# Mutations in a minibinder against an SRPBCC domain-containing protein

Target, an SRPBCC domain-containing protein from Actinomycetes: MSDERVRVEVTVAAPVDEVWQSFRDKQKILHWHGWEYEGLEQEIDGTFFEDAEETGERSLTLHGHDTFTLTPVPEGTRVVLTRAPKGTLPEWDEYYDDITEGWITFLHQLKFAHEYHPGAVRRTLFWPSEVSLGVTGKPFFESANQSGYVIEEWGPGLLVTCQKMTVVTTYGFSDDELETLRQKGEESAGGR

Starting binder: MKLTKKALIMVFRVYVFNEEAARDLIKAYYKEKGEEISEEELDEIVERVANQEKFDELLKEVED

In silico complex, binder last:
């Protein structure tokens, strides 16, 4: 059978049972999914619990039938999101590619969290534009539309950027350090 | 406002990558409830979604 469905895949250098708990433990999901904002906990409740069903030993199917499947591999865990075909929820077809881009961001954040800071609490910043933060970093991932970089001075942290957004993930930052970084991003976003 | 928190969260996720799609999504939610949103109200919602501090405040004002 041809698999023409959209897939987003990462390989996480961590045991499969640990990565699986990052899909089933809300406190762990809080530290890789999306970024911090007032609605994050409600989003997680809906997406991963209320509107989701375990469909196999390490398989989770979301509303609209997008399905995560975790497989142990020699390097750790292969995480695959298989998107339901367009037409499954026709009213959402206009946004299909945008949702896929979101999962590319989030699954690479999952990979980073496990590989660099297993079990740690993150602090994040977000802009709906490409901002300059005066940092350089080691490439972490590249996709058609997004780039990720390891930023040593953020703990190490993760910079994910594309034309339309910037997501910053830090570890071990104080509120003052985070505010300083936030101000730098605001200046770049066009406020000065 | 005719949008729930759940609807606004989805609008926010779509907005990040496609503002025009987010506008269409807001209109679709209103239409599902039998209403047409004015361009002025639509612009106001989008402005509040586009700024995270304003969006956090908006989410606190609405109920699920």
């Amino acid at each position: 059978m041809s698999d023409e469905r959209v897939r987003v895949e990462v390989t996480v250098a961590a045991p499969v049972d640990e990565v699986w708990q990052s899909f089933r433990d809300k406190q762990k999901i809080l530290h890789w999914h999306g970024w911090e904002y007032e609605g994050l906990e409600q989003e997680i409740d809906g997406t991963f619990f209320e509107d989701a069903e375990e469909t196999g030993e390490r398989s989770l199917t979301l509303h609209g039938h997008d399905t995560f499947t975790l497989t142990p591999v020699p390097e750790g865990t292969r995480v695959v999101l298989t998107r339901a075909p367009k037409g499954t929820l026709p009213e959402w077809d206009e946004y299909y590619d945008d949702i896929t881009e979101g999962w590319i961001t989030f699954l690479h954040q999952l990979k980073f969290a496990h590989e660099y800071h297993p079990g740690a609490v993150r602090r994040t910043l977000f802009w709906p534009s490409e901002v300059s933060l005066g940092v350089t970093g080691k490439p972490f991932f590249e996709s058609a539309n997004q780039s990720g970089y390891v930023i040593e001075e953020w703990g190490p942290g993760l910079l994910v950027t594309c034309q339309k957004m910037t997501v910053v993930t830090t570890y071990g930052f104080s509120d003052d350090e985070l505010e300083t970084l936030r101000q730098k991003g605001e200046e770049s976003a066009g406020g000065r | 406002m005719k949008l729930t928190k759940k609807a606004l969260i989805m609008v926010f996720r779509v907005y990040v990558f496609n503002e025009e799609a987010a506008r269409d999504l807001i209109k679709a939610y209103y239409k599902e409830k039998g209403e047409e949103i004015s361009e002025e109200e639509l612009d106001e919602i989008v402005e509040r979604v586009a700024n995270q501090e304003k969006f956090d405040e908006l989410l606190k004002e609405v109920e699920d």

All structures and binding effects below were computed, and none was measured in a laboratory.

## V16→P + A21→N

Binder V16, in helix 1, lay against target W35, F126 and M165, while A21, in helix 2, touched target Y95. The predicted effect of V16→P + A21→N was a large improvement in binding, and the mutant became the parent sequence. P16 kept F126 and M165, and N21 added hydrogen bonds to target D98 and the E94 backbone. These may have outweighed a lost backbone bond between binder F17 and target K164, although neither mutation was tested alone.

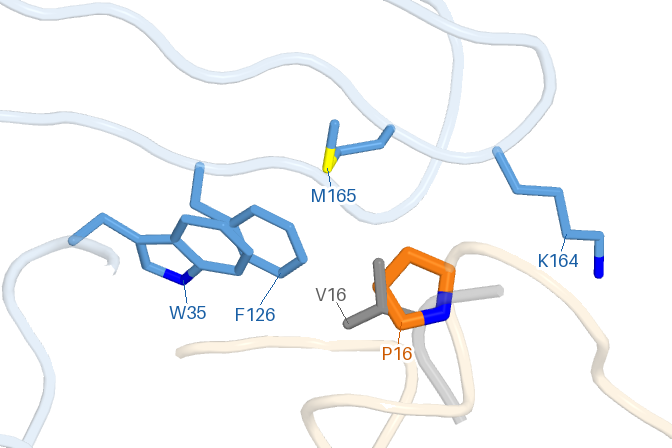
V16→P beside target W35, F126, K164 and M165, with the old side chain gray, the new one orange and target residues blue. Throughout, dashed lines are the polar contacts of just the one model drawn; the text follows the consensus of the predictions, so the two can differ.

## F17→Q

Binder F17, in helix 1, contacted target D98, E101, G102 and M165. With glutamine there, the model predicted a large loss of binding. Q17 retained only D98, suggesting that a flexible polar side chain could not replace the ring's broad packing surface.

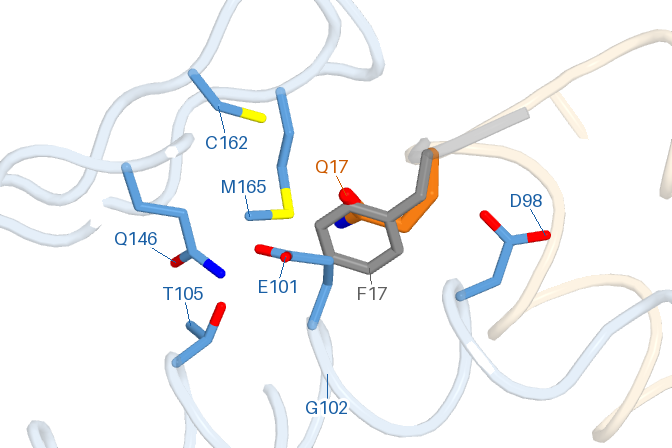
F17→Q with target D98, E101, G102 and M165.

## I9→M + R13→K + F17→L

Alongside F17 in helix 1, binder I9 touched target Y37, G39, Q42 and E43, and R13 met W35 and F106 while forming a salt bridge with E43. The mutant's predicted affinity was far below that of the parent sequence. The model could not place it reliably, so the loss could not be traced to individual contacts.

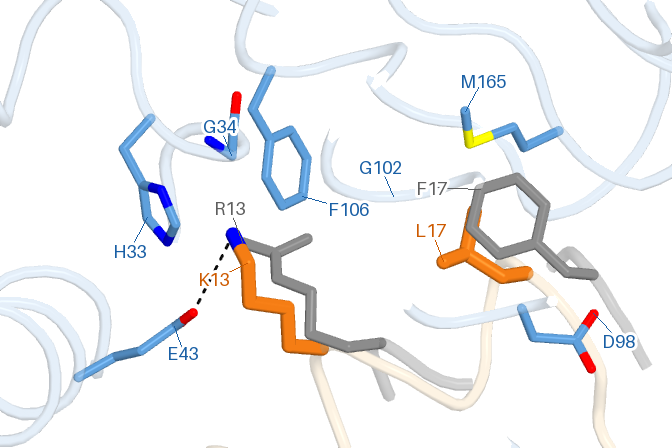
F17→L and R13→K with target E43, D98, F106 and M165.

## D56→E

Binder D56, in helix 4, rested on target E38 and hydrogen-bonded to its backbone. According to the model, D56→E greatly weakened the interface. E56 kept that bond and reached target Y37, but brought its negative charge close to E38, while binder I9 lost target Y37, G39 and Q42. Repulsion and poorer packing probably outweighed the gains, which included a salt bridge from binder K60 to E38.

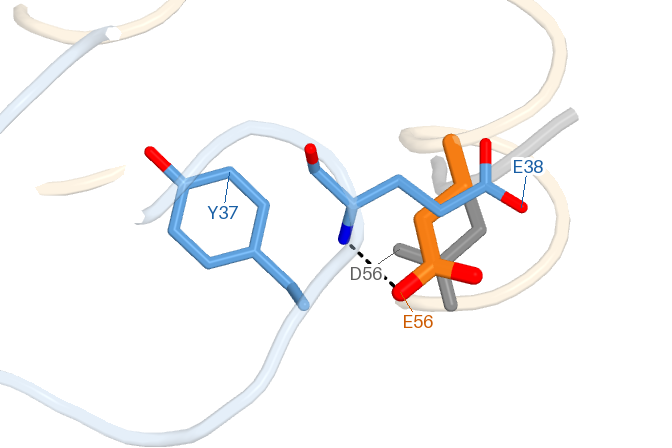
D56→E with target Y37 and E38.

## D24→K

Binder D24, in helix 2, sat against the similarly charged target E94. With D24→K, binding was expected to improve, and the mutation entered the parent sequence. K24 formed a salt bridge with E94, so the likely cause was the exchange of repulsion for attraction.

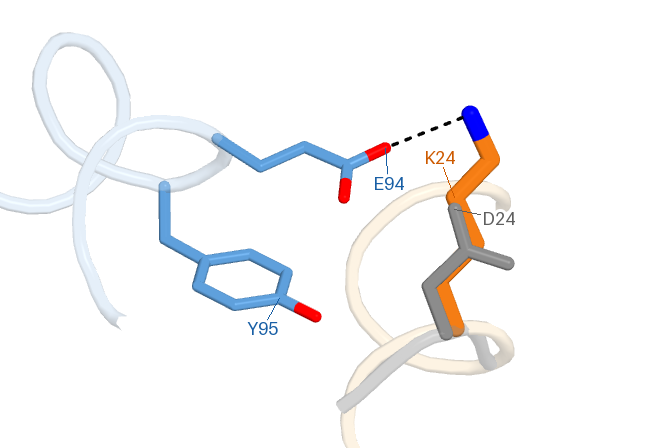
D24→K with target E94 and Y95.

## V14→I + V49→M

Binder V14, in helix 1, touched target D98, whereas V49, in helix 3, had no lasting target contact. The predicted effect was roughly neutral, and the parent sequence was retained. I14 additionally reached target I99 and M49 grazed P128, but the extra packing apparently brought little net benefit.

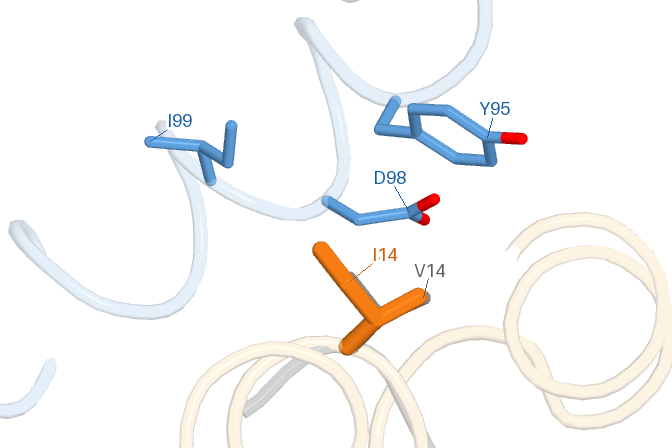
V14→I with target Y95, D98 and I99.

## M10→R + F17→L + E19→K

Binder M10, in helix 1, lay on target W92, F17 covered the patch around G102 and M165, and E19, in helix 2, formed a salt bridge with K164. Together, the mutations were predicted to cause a large loss of binding. The binder shifted: R10 and K19 made no lasting contact, L17 moved to target P128, and binder F12 left W35 and F126. Lost hydrophobic packing and the broken charge pair could each have contributed.

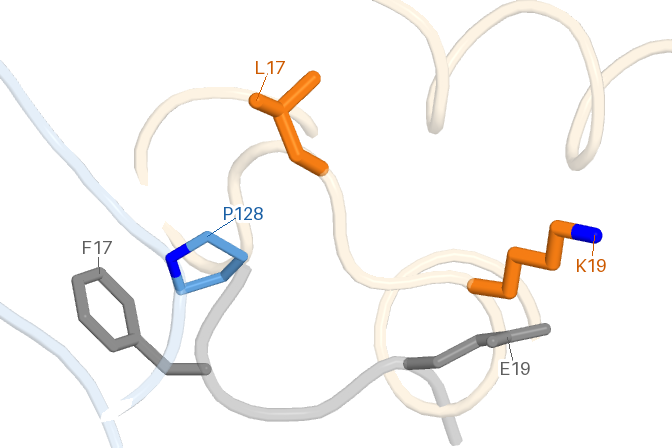
F17→L and E19→K with target P128, the old binder laid onto the new pose.

## Y15→F + E53→P

Binder Y15, in helix 1, rested on target P128, while E53, in helix 4, made no stable contact. Predicted affinity was much lower than for the parent sequence. The binder moved, and neither new residue engaged the target consistently. Proline may have distorted helix 4, but this mutant did not separate the two mutations.

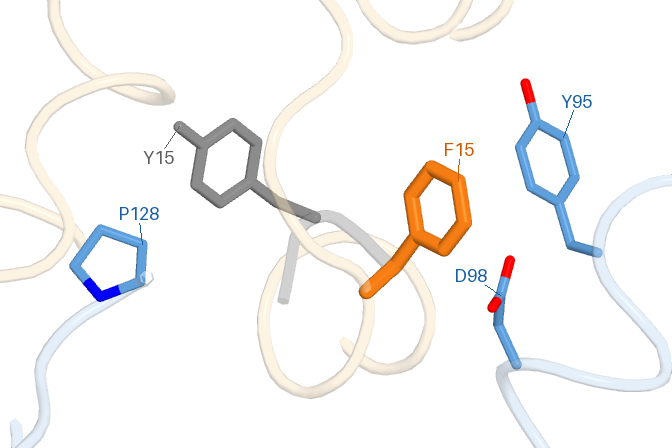
Y15→F with target Y95, D98 and P128.

## R13→I + K24→Y

Binder R13 touched target W35 and F106 and formed a salt bridge with E43, while K24 paired with E94. The model indicated a greatly weakened interface and found no dependable binding arrangement. Removing both positive charges from an acidic surface was a plausible cause, though there were no reliable contacts to confirm it.

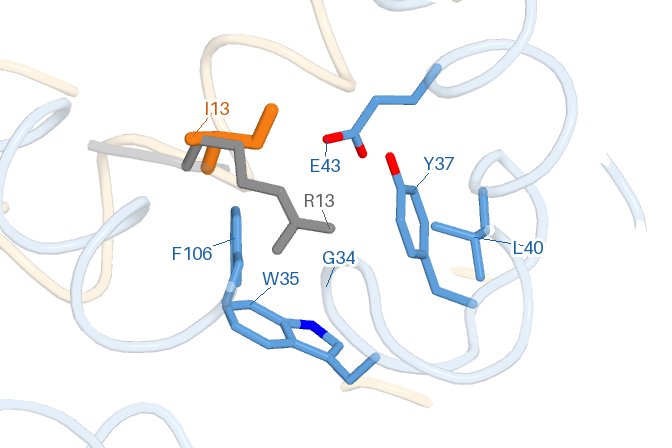
R13→I with target W35, E43 and F106.

## P16→N + N18→S + N21→A

Binder P16 lay on target F126 and M165, loop residue N18 brushed D98, and N21 bonded to D98 and the E94 backbone. These mutations were expected to compromise binding severely. N16 exchanged M165 for W35, S18 lost contact, and A21 engaged only Y95. Binder F12 also left W35 and F126. Both the lost asparagine bonds and a polar group in a hydrophobic patch may have been costly.

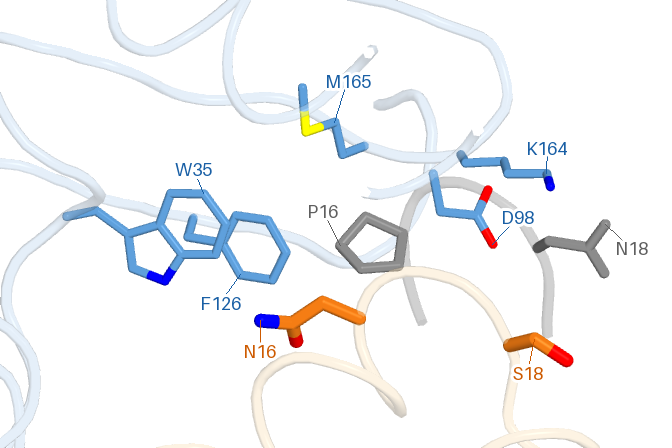
P16→N and N18→S with target W35, D98, F126 and M165.

## K6→L + R13→L + F55→Y

In helix 1, binder K6 grazed target Q42 and R13 met W35, E43 and F106, while F55, in helix 4, lay on Y37. The predicted effect was a large reduction in binding. No trustworthy placement emerged to explain it, although the loss again coincided with replacement of R13.

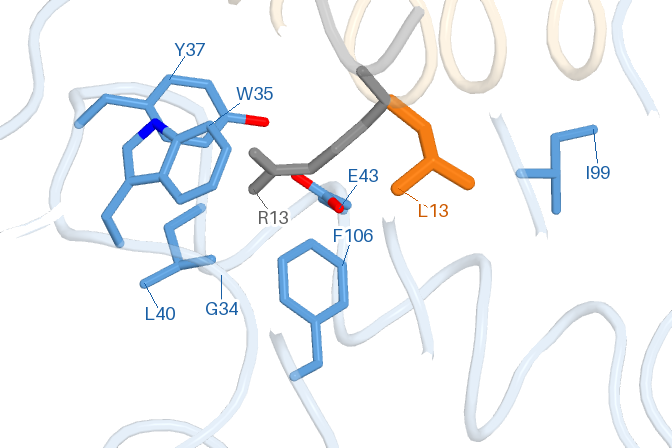
R13→L with target W35, E43 and F106.

## F12→Y + R13→K

Binder F12, in helix 1, sat against target W35, Y37 and F126, next to R13 and its salt bridge with E43. This pair was predicted to cause a large loss of binding. Y12 kept its packing and added a hydrogen bond to W35, while K13 kept the salt bridge but lost W35 and F106. Binder Q52 also lost its bond to the target E36 backbone. Positive charge alone may have been insufficient at position 13, although the new hydroxyl could share responsibility.

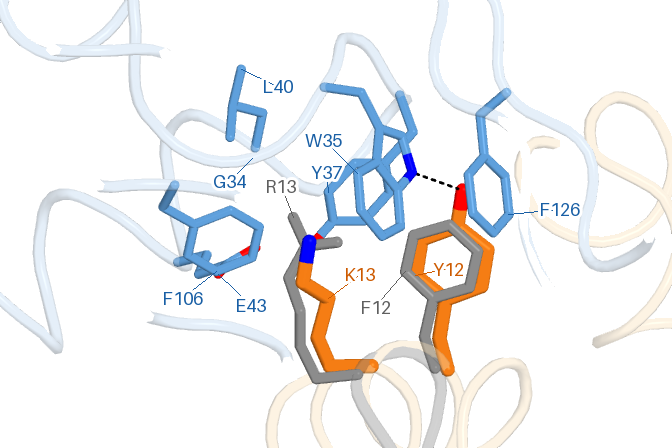
R13→K and F12→Y with target W35, Y37, E43, F106 and F126.

## V14→I + Y15→F + V49→M

Binder V14 touched target D98, Y15 touched P128, and V49 had no lasting contact. Predicted affinity was higher, and all three mutations entered the parent sequence. I14 reached target Y95, D98 and I99, F15 stayed on P128, and M49 made no stable contact. Binder K5 also gained a salt bridge with target E38.

Because V14→I + V49→M had been neutral, Y15→F appeared to supply the difference in this background, perhaps by offering P128 a less polar ring. This also made E53→P the likelier cause of the earlier loss with Y15→F.

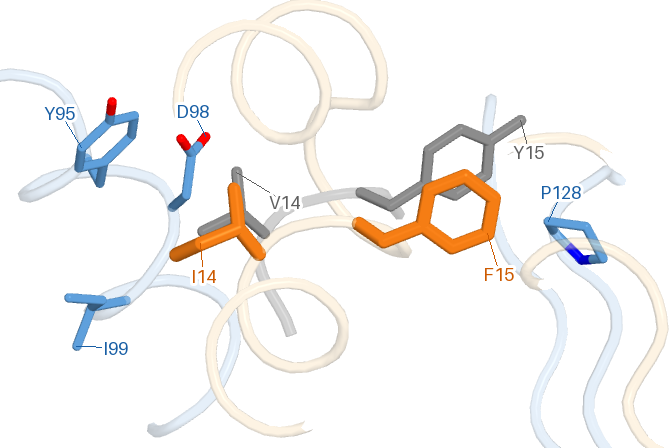
V14→I and Y15→F with target Y95, D98, I99 and P128.

## R13→V + K24→H

In the updated parent sequence, binder R13 lay against target I99 and F106 and hydrogen-bonded to the I99 backbone, while K24 still paired with E94. The model indicated a weaker interface. V13 only grazed target E43, H24 replaced the salt bridge with a hydrogen bond, and binder K5 lost its bridge to E38. Valine probably lacked arginine's reach, and the mostly uncharged histidine would attract E94 less.

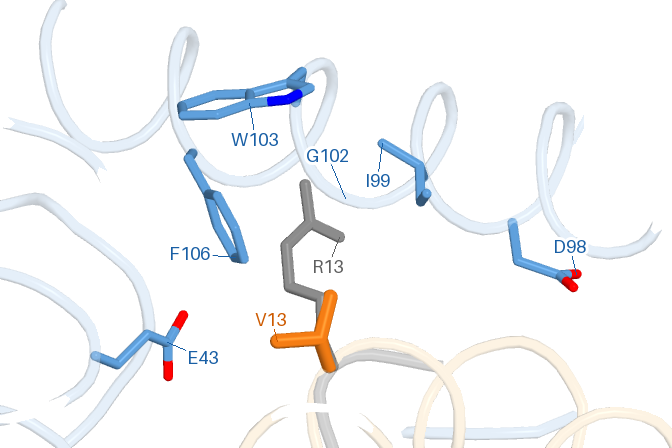
R13→V with target E43, I99 and F106.

## K5→Q + I9→V

In helix 1, binder K5 formed a salt bridge with target E38 and touched Q42, while I9 contacted G39, Q42 and E43. With both mutations, binding was expected to suffer greatly. Q5 merely brushed target Y37 and G39, V9 touched only Y37, and binder I14, P16 and L59 each lost packing. Removing the charge and shortening the hydrophobic side chain probably loosened the fit together.

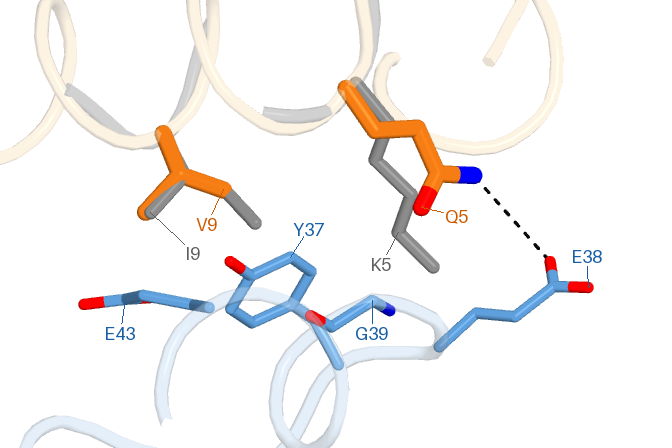
I9→V and K5→Q with target Y37, E38, G39 and E43, the old binder laid onto the new pose.

## Final design and target preferences

The best design carried V14→I + Y15→F + V16→P + A21→N + D24→K + V49→M. Its interface was modelled with confidence, and its predicted binding was far better than that of the starting binder.

Final binder: MKLTKKALIMVFRIFPFNEENARKLIKAYYKEKGEEISEEELDEIVERMANQEKFDELLKEVED

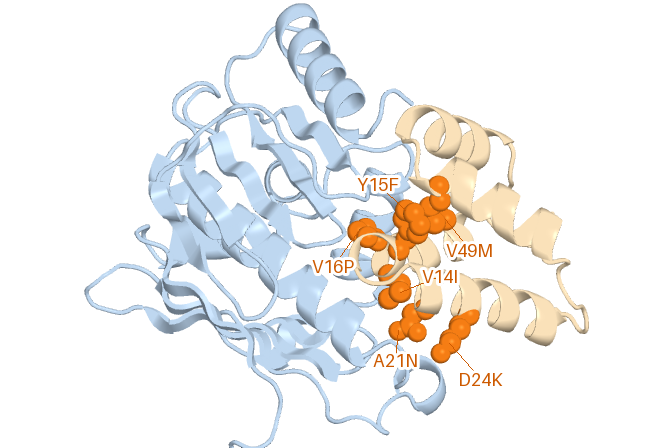
The final complex, with the target pale blue, the binder pale orange and side chains that differ from the start as orange spheres.

The predictions favored a largely hydrophobic helix 1: binder I9 against target G39, Q42 and E43, M10 on W92, F12 and P16 around W35 and F126, I14 against Y95 and I99, F15 on P128, and F17 across G102 and M165. They also favored arginine at position 13, combining reach, packing and hydrogen bonding; every mutant lacking it fared worse, although each carried other mutations.

Around this core, the preferred binder placed K24 and K5 opposite target E94 and E38, and N21 within hydrogen-bonding reach of D98 and the E94 backbone. In helix 4, F55 and L59 lay on target Y37, and the short D56 bonded to the E38 backbone. The predictions argued most directly against glutamine at 17, glutamate at 56 and aspartate at 24, and more tentatively against proline at 53 or a smaller side chain at 9.